Editing a minibinder against an ABC transporter domain-containing protein

The target was a bacterial ABC transporter domain-containing protein.

Target sequence: MGEVLLAVKSLSAWYSNEKMILSGFSFSLAEHEVAGLIGLNGAGKTTFLKVLSGLLPTFRSEGICFGGSPVDFRDRDFKLCRYTVFAEDNSFSYFTFREYLAYVCAAYGKEVPDVSELIQGFHFEEYTDTLLRELSTGNRKKAFLITAFALKPRLLLLDEPVNGLDFQSTEYLYQQILGYKEHGTVLFSSHILESITMTSDRVFVLEDGKIRQTFESGQIGAADIREALHDENDR

Starting binder sequence: MSEDEKRAKELLFSDEELSEEEYDFVVRVFNELMREILADEEKREKLKKILRELMEKAFEKLPEKKKGFYQFYFS

Folding the sequences together gives this model.
């Protein structure tokens, strides 16, 4: 049981139509932990990650603490401690991977690290100088994942990182997520139960905009998580 | 400000929604500005100011699913 890295009290969030997507819940992430966020499509997983990334201004909370200090999600010091890989994103379509990596490292005030092992592990050698717009969806995701694991922020946020990856890249991704506990904390969303059960120390079950259940590793089996998901019958 | 930057500003500041082609053009302009910011230390702060102005307006107009675009500009 590690020290608390992020604590958010009574979080709610909505979009411009004022439909409530996240409906008042508290949660925390520990330092050096892998946390899984599982739920059916439409349960609010992407919205949750957008709020944590400072990308959805229409939210309310009773308090947000990071590393023991109050923060706002848009604070520069918090932004420099986190990085998000989105499920799909075309914002950097006119960069190559090498240009993107250089830009991200510069934005975080870091030197570009040696990424050769990450490139080899994701089988990305042929693509490093190709524009991101010219890559397949799966190869573009690898570019963002390599960048995330190279950057090594205290908090990684991964939105459906397994979706669309080939089998070998998925196995390598699991190894990178598990090994990340040496550097920081990962929160990743998935609808694929095995990705959660193979990697996570804690699992949050998101349903109807709320965390309905939390499972600790080693106490609750995969069958219990499967049953919790089946209780969500309209998604 | 370049001709492309002026056009991107016109698109972002109009009341009309951007087409996918207009959005793609705006992405290209932003990526070029970002590239220039990396390359030119002398003009970097001026270029960051231009990019910030355009991104603040773009945040109001661009589709939600293109969110990685904005994770760097609020600081």
């Amino acid at each position: 049981m590690g020290e608390v890295l992020l604590a958010v009290k009574s979080l709610s969030a909505w979009y411009s139509n004022e439909k409530m997507i996240l409906s008042g819940f508290s949660f925390s992430l520990a330092e050096h932990e892998v946390a899984g966020l599982i739920g059916l499509n439409g349960a609010g997983k992407t919205t949750f990650l957008k709020v944590l990334s400072g990308l959805l201004p229409t939210f309310r909370s009773e308090g947000i603490c990071f590393g023991g200090s109050p923060v706002d999600f848009r604070d520069r010091d918090f932004k420099l401690c986190r990085y998000t890989v989105f499920a799909e994103d075309n914002s950097f379509s006119y960069f190559t991977f090498r240009e993107y990596l250089a830009y991200v490292c510069a934005a975080y005030g870091k030197e570009v690290p040696d990424v050769s092992e990450l490139i080899q592990g994701f089988h990305f050698e042929e693509y490093t100088d190709t524009l991101l717009r010219e890559l397949s969806t799966g190869n573009r995701k690898k570019a963002f994942l390599i960048t995330a694991f190279a950057l090594k922020p205290r908090l990684l946020l991964l939105d459906e990182p397994v979706n669309g990856l080939d089998f070998q890249s998925t196995e390598y991704l699991y190894q990178q997520i598990l090994g990340y506990k040496e550097h920081g904390t990962v929160l990743f969303s998935s609808h694929i139960l095995e990705s959660i059960t193979m990697t996570s120390d804690r699992v949050f079950v998101l349903e109807d905009g709320k965390i309905r259940q939390t499972f600790e590793s080693g106490q609750i089996g995969a069958a219990d998580i499967r049953e919790a998901l089946h209780d969500e019958n309209d998604r | 400000m370049s001709e492309d930057e002026k056009r991107a500003k016109e698109l972002l500041f109009s009341d009309e929604e951007l087409s996918e082609e207009e959005y793609d053009f705006v992405v290209r302009v932003f990526n070029e500005l970002m590239r220039e910011i990396l390359a030119d230390e002398e003009k970097r702060e001026k270029l960051k100011k231009i990019l910030r102005e355009l991104m603040e307006k773009a945040f109001e107009k661009l589709p939600e699913k293109k969110k990685g675009f904005y994770q760097f500009y609020f600081s």

All structures and binding outcomes here were computed, not measured.

The first design was Y23N/F72E, and its predicted binding was far weaker than that of its parent, the starting binder. Y23, in binder helix 2, had no steady target contact, whereas F72, in helix 4, sat against target Y83, F92, Y103, V104 and Y108. The variant could not be placed reliably, probably because a charged glutamate was a poor match for that hydrophobic pocket.

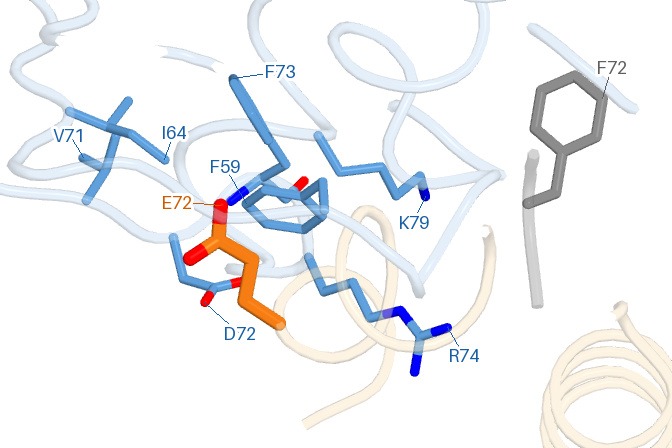
F72E with target V71, F73, R74 and K79; the old side chain is gray, the new one orange and the target's residues blue. In every panel, a dashed line is a polar contact in that particular model; the text goes by what most predictions agree on, which may be fewer bonds.

The bottom line on D24F/F72Y was much poorer predicted binding, with no dependable pose. Phenylalanine could not keep the hydrogen bond from D24, in helix 2, to target Y94, and tyrosine added a hydroxyl to the ring that had occupied the hydrophobic pocket. Either could have been responsible.

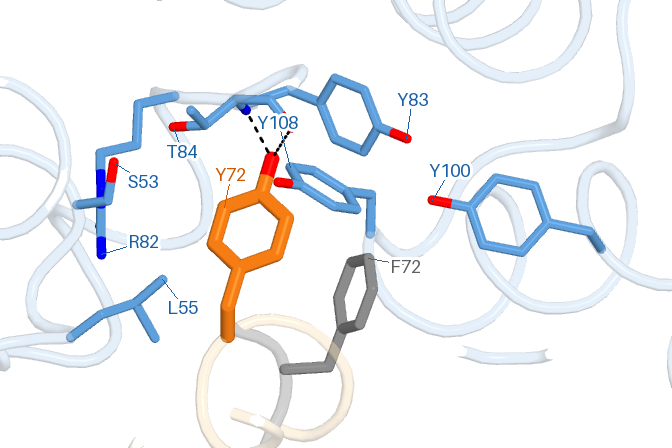
F72Y with target Y83, T84, Y100 and Y108.

With R28F/G68K applied, the hold on the target was expected to weaken sharply. R28, in helix 2, had rested on target Y94, and the backbone of G68, in helix 4, had hydrogen-bonded to target D89. No convincing complex emerged, perhaps because that close backbone approach left little room for lysine.

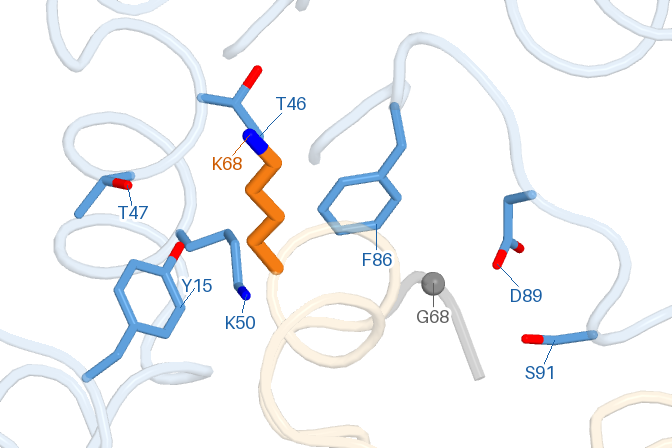
G68K with target K50, F86, D89 and S91.

Variant Q71R/F74Y showed a large loss in predicted affinity. Q71, in helix 4, had lain against target Y83, T84 and F86 while hydrogen-bonding to the T84 backbone. F74, in the binder's C-terminal loop, had no consistent partner. That made the longer, charged arginine the likelier culprit, although the variant's placement was too uncertain to confirm it.

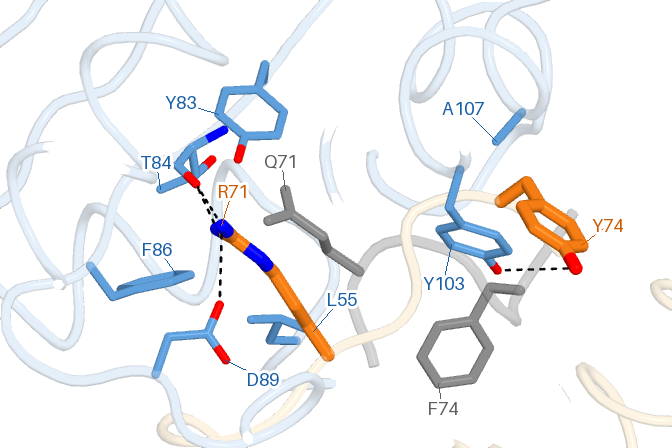
Q71R/F74Y with target Y83, T84, F86 and Y103.

Predicted binding by the Y73L/S75L variant surpassed that of the parent. In the terminal loop, S75 had touched only target R76, while L75 also reached L80, A107 and Y108. Position 73 went from no steady contact to grazing target K79. Elsewhere, binder Q71 gained a hydrogen bond to target R82, and the binder's K66 backbone lost one to target S91. The wider hydrophobic coverage by L75 plausibly explained the gain, but neither edit was tested alone. This design became the parent.

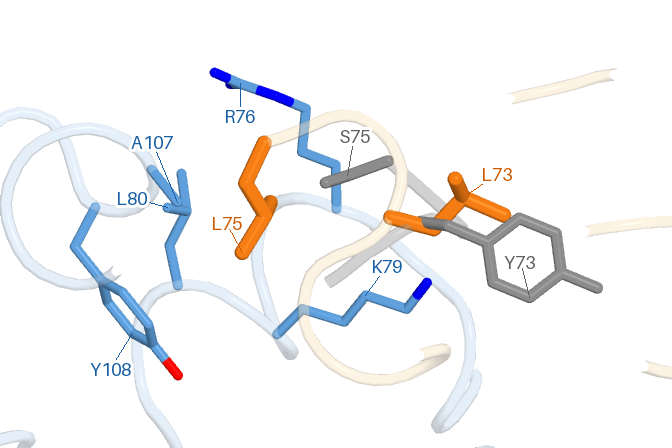
Y73L/S75L with target R76, K79, L80, A107 and Y108.

Introducing N31G/L75F was predicted to lower binding severely, and left no clear binding mode. N31, in helix 2, had hydrogen-bonded to the target backbone at S91, S93 and Y94 while nestling against F92, Y94 and F95. Glycine removed that side chain and may have loosened the helix, while phenylalanine may have been too bulky for the L75 site.

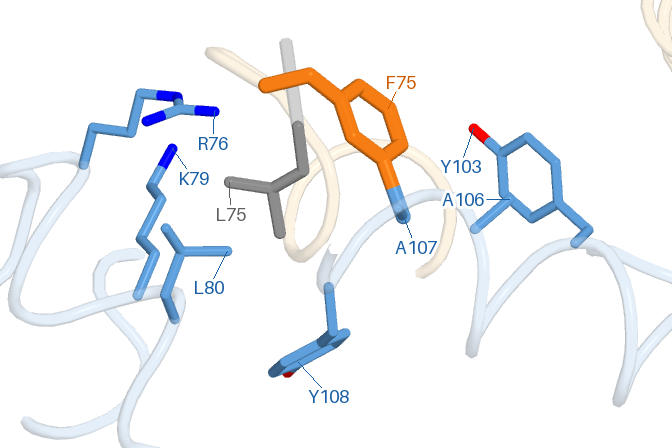
L75F with target R76, L80, A107 and Y108.

Next came N31M/F72V, whose computed binding was far weaker than the parent's. With no trustworthy pose, only the old contacts offered clues. Methionine lacked the amide that N31 used to bond to the target loop, and valine was probably too short to span target Y83, F92, V104 and Y108 as F72 had.

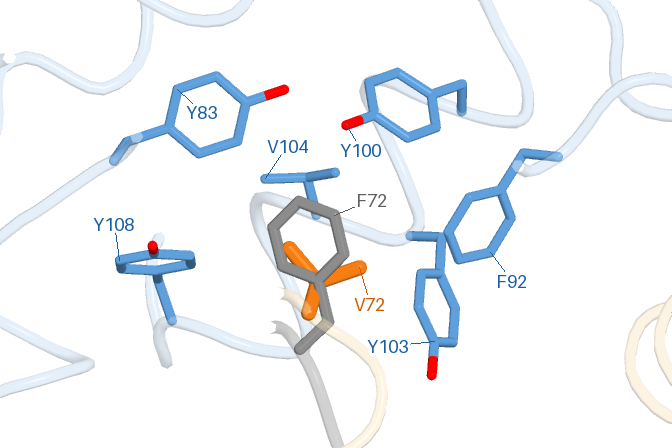
F72V with target Y83, F92, V104 and Y108.

The verdict on F59G/L75S was much poorer predicted binding, without a settled position on the target. Glycine removed a helix 3 ring that had leaned on target L55 and P57, and serine gave up leucine's hydrophobic reach. Since the starting binder had docked with S75, F59G probably contributed, through lost packing or a less stable helix.

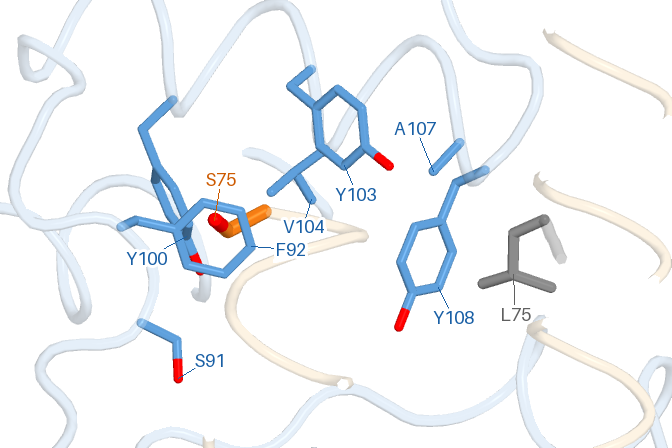
L75S with target Y103, V104, A107 and Y108.

When N31D/L75S was applied, binding was expected to weaken greatly, and again no reliable complex was found. Aspartate has nearly asparagine's shape, but its charged side chain cannot donate hydrogen bonds to backbone carbonyls. That mismatch with the target's S91 to Y94 stretch likely compounded the loss of L75.

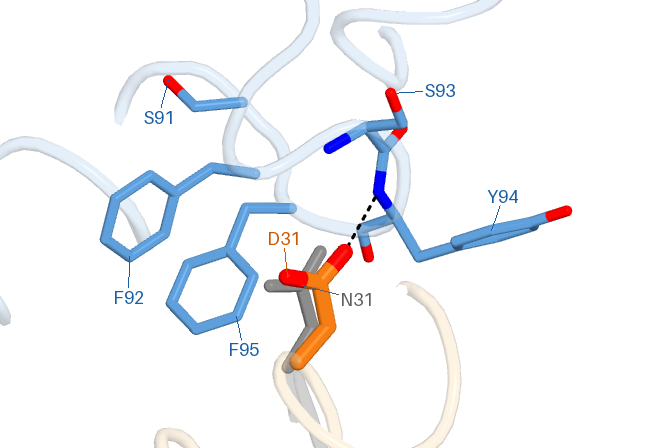
N31D with target S91, F92, S93, Y94 and F95.

Variant G68H/Q71F came out with a large loss in modelled affinity. G68 had skimmed target L55, F86, D89 and S91, whereas histidine only brushed K50 and S91. F71 lay on target S91 and F92, without glutamine's hydrogen bonds to R82 and T84. The binder shifted, and its F69 lost both packing and a backbone bond to target S91, suggesting that the new rings did not fit the original arrangement.

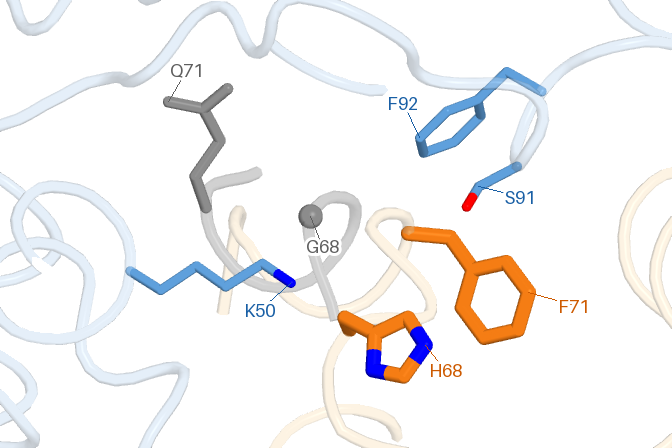
G68H/Q71F with target K50, S91 and F92.

Predicted binding by the R28F/G68D variant trailed that of the parent. F28 rested on target Y94 just as arginine had, finding no new partner. D68 pressed against target F86, which glycine had only skimmed, and binder Q71 lost its packing on target T84. A side chain at 68 may have nudged the neighboring glutamine out of place.

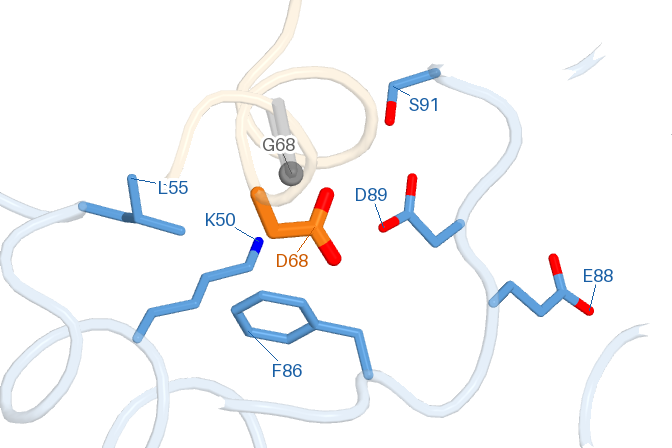
G68D with target K50, F86, D89 and S91.

Introducing M34A/K66Y was predicted to raise binding. In helix 2, A34 kept methionine's contacts with target F95 and Y103 but no longer reached F92. In helix 4, Y66 lay against target N90, whereas lysine had hardly touched S91. The binder's F74 backbone gained a hydrogen bond to target R76, while its F59 lost contact with target L55. The new ring contact or alanine's preference for helices could have helped, and their effects could not be separated. This design became the parent.

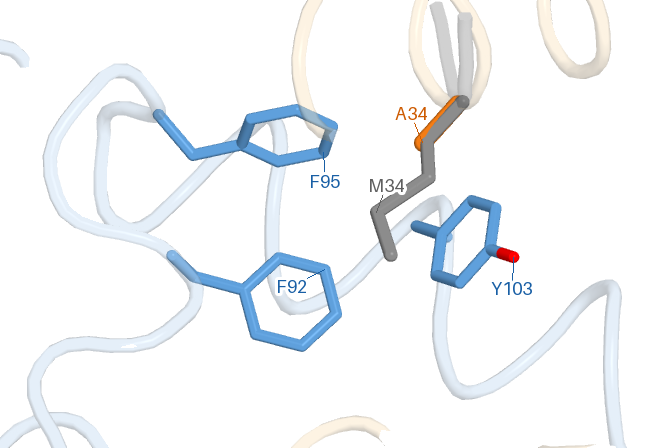
M34A with target F92, F95 and Y103.

The next design was F69S/Q71Y, and its predicted binding was weaker than the new parent's. In helix 4, S69 kept phenylalanine's backbone bond to target S91 and its contact with F92, adding hydrogen bonds to D89 and contact with Y100. Y71, however, merely grazed target L55, giving up glutamine's whole network, and binder F72 lost contact with target F92. These losses apparently outweighed the new bonds.

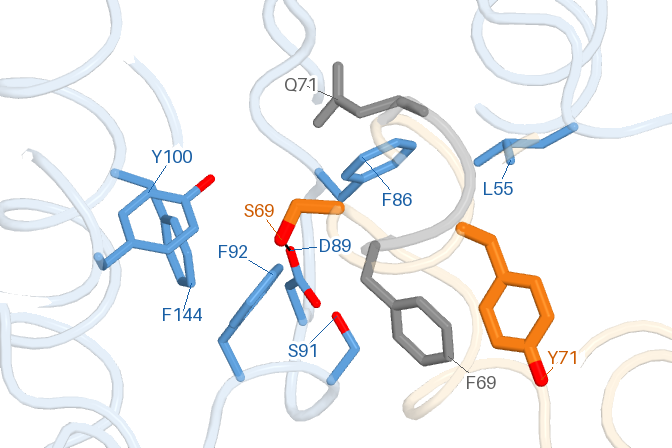
F69S/Q71Y with target L55, D89, S91, F92 and Y100.

The upshot of N31L/E64L was much poorer predicted binding. L31 still sat against target F92, Y94 and F95 but made none of asparagine's hydrogen bonds. In helix 4, L64 traded glutamate's salt bridge with target K50 for packing on K50 and L55. Hydrophobic contact seemingly could not make up for the missing polar interactions.

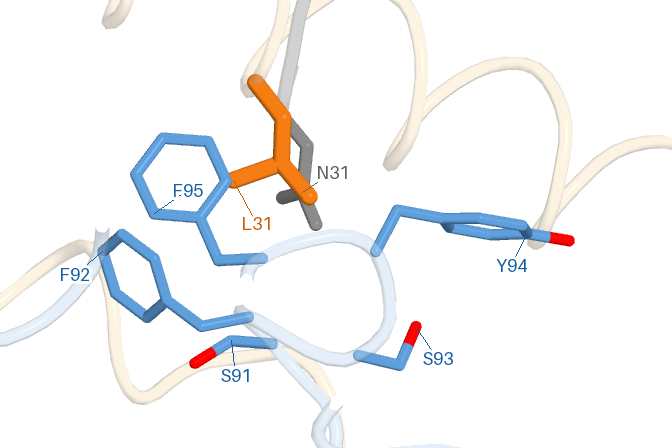
N31L with target S91, F92, S93, Y94 and F95.

With D24A/L73P applied, binding was expected to weaken substantially. D24 had made a hydrogen bond to target Y94 and a salt bridge with R133, while alanine scarcely reached Y94. P73 touched target Y108 but lacked leucine's backbone bond to target K79, possibly because proline restricts the backbone and has no amide hydrogen. Binder N31 also lost its bond to target S93.

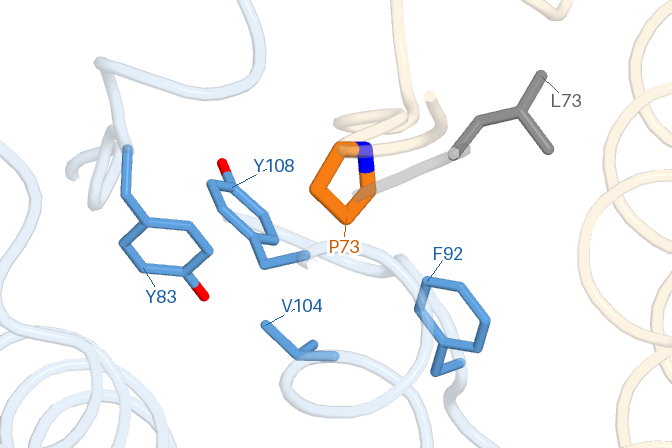
L73P with target Y83, F92, V104 and Y108.

The best design overall carried M34A/K66Y/Y73L/S75L and was predicted to bind far better than the starting binder, with a confidently modelled interface.

Final sequence: MSEDEKRAKELLFSDEELSEEEYDFVVRVFNELAREILADEEKREKLKKILRELMEKAFEKLPEKYKGFYQFLFL

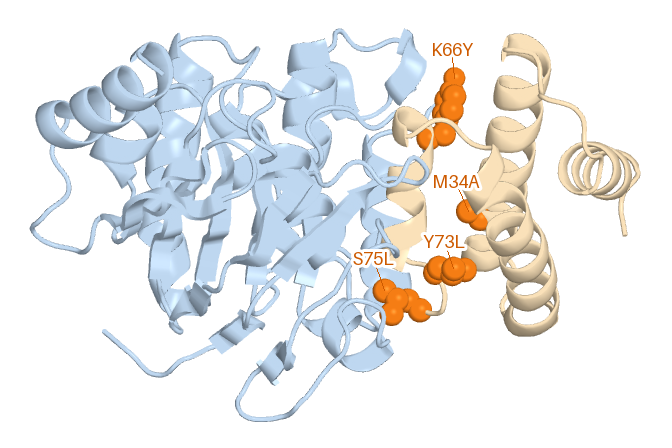
The final complex, with the target pale blue, the binder pale orange and the side chains changed by M34A/K66Y/Y73L/S75L as orange spheres.

Because edits always came in pairs, preferences at single positions remained inferences. The predictions favored two amides on the binder: N31 for the target backbone at S91, S93 and Y94, and Q71 for target R82 and T84. They also favored hydrophobic side chains of the appropriate size, with F72 among target Y83, F92, V104 and Y108, and L75 on target L80, A107 and Y108. A small residue at binder position 34 together with tyrosine at 66 did well, and the best design retained acidic D24 and E64 opposite target R133 and K50, along with F59 on target P57.

The predictions argued against replacing either amide, putting a charged, hydroxylated or smaller residue at binder position 72, adding a side chain at 68, or placing proline at 73. Extra hydrophobic contact was favored at the binder's tail, but not where it cost an existing side-chain hydrogen bond or salt bridge.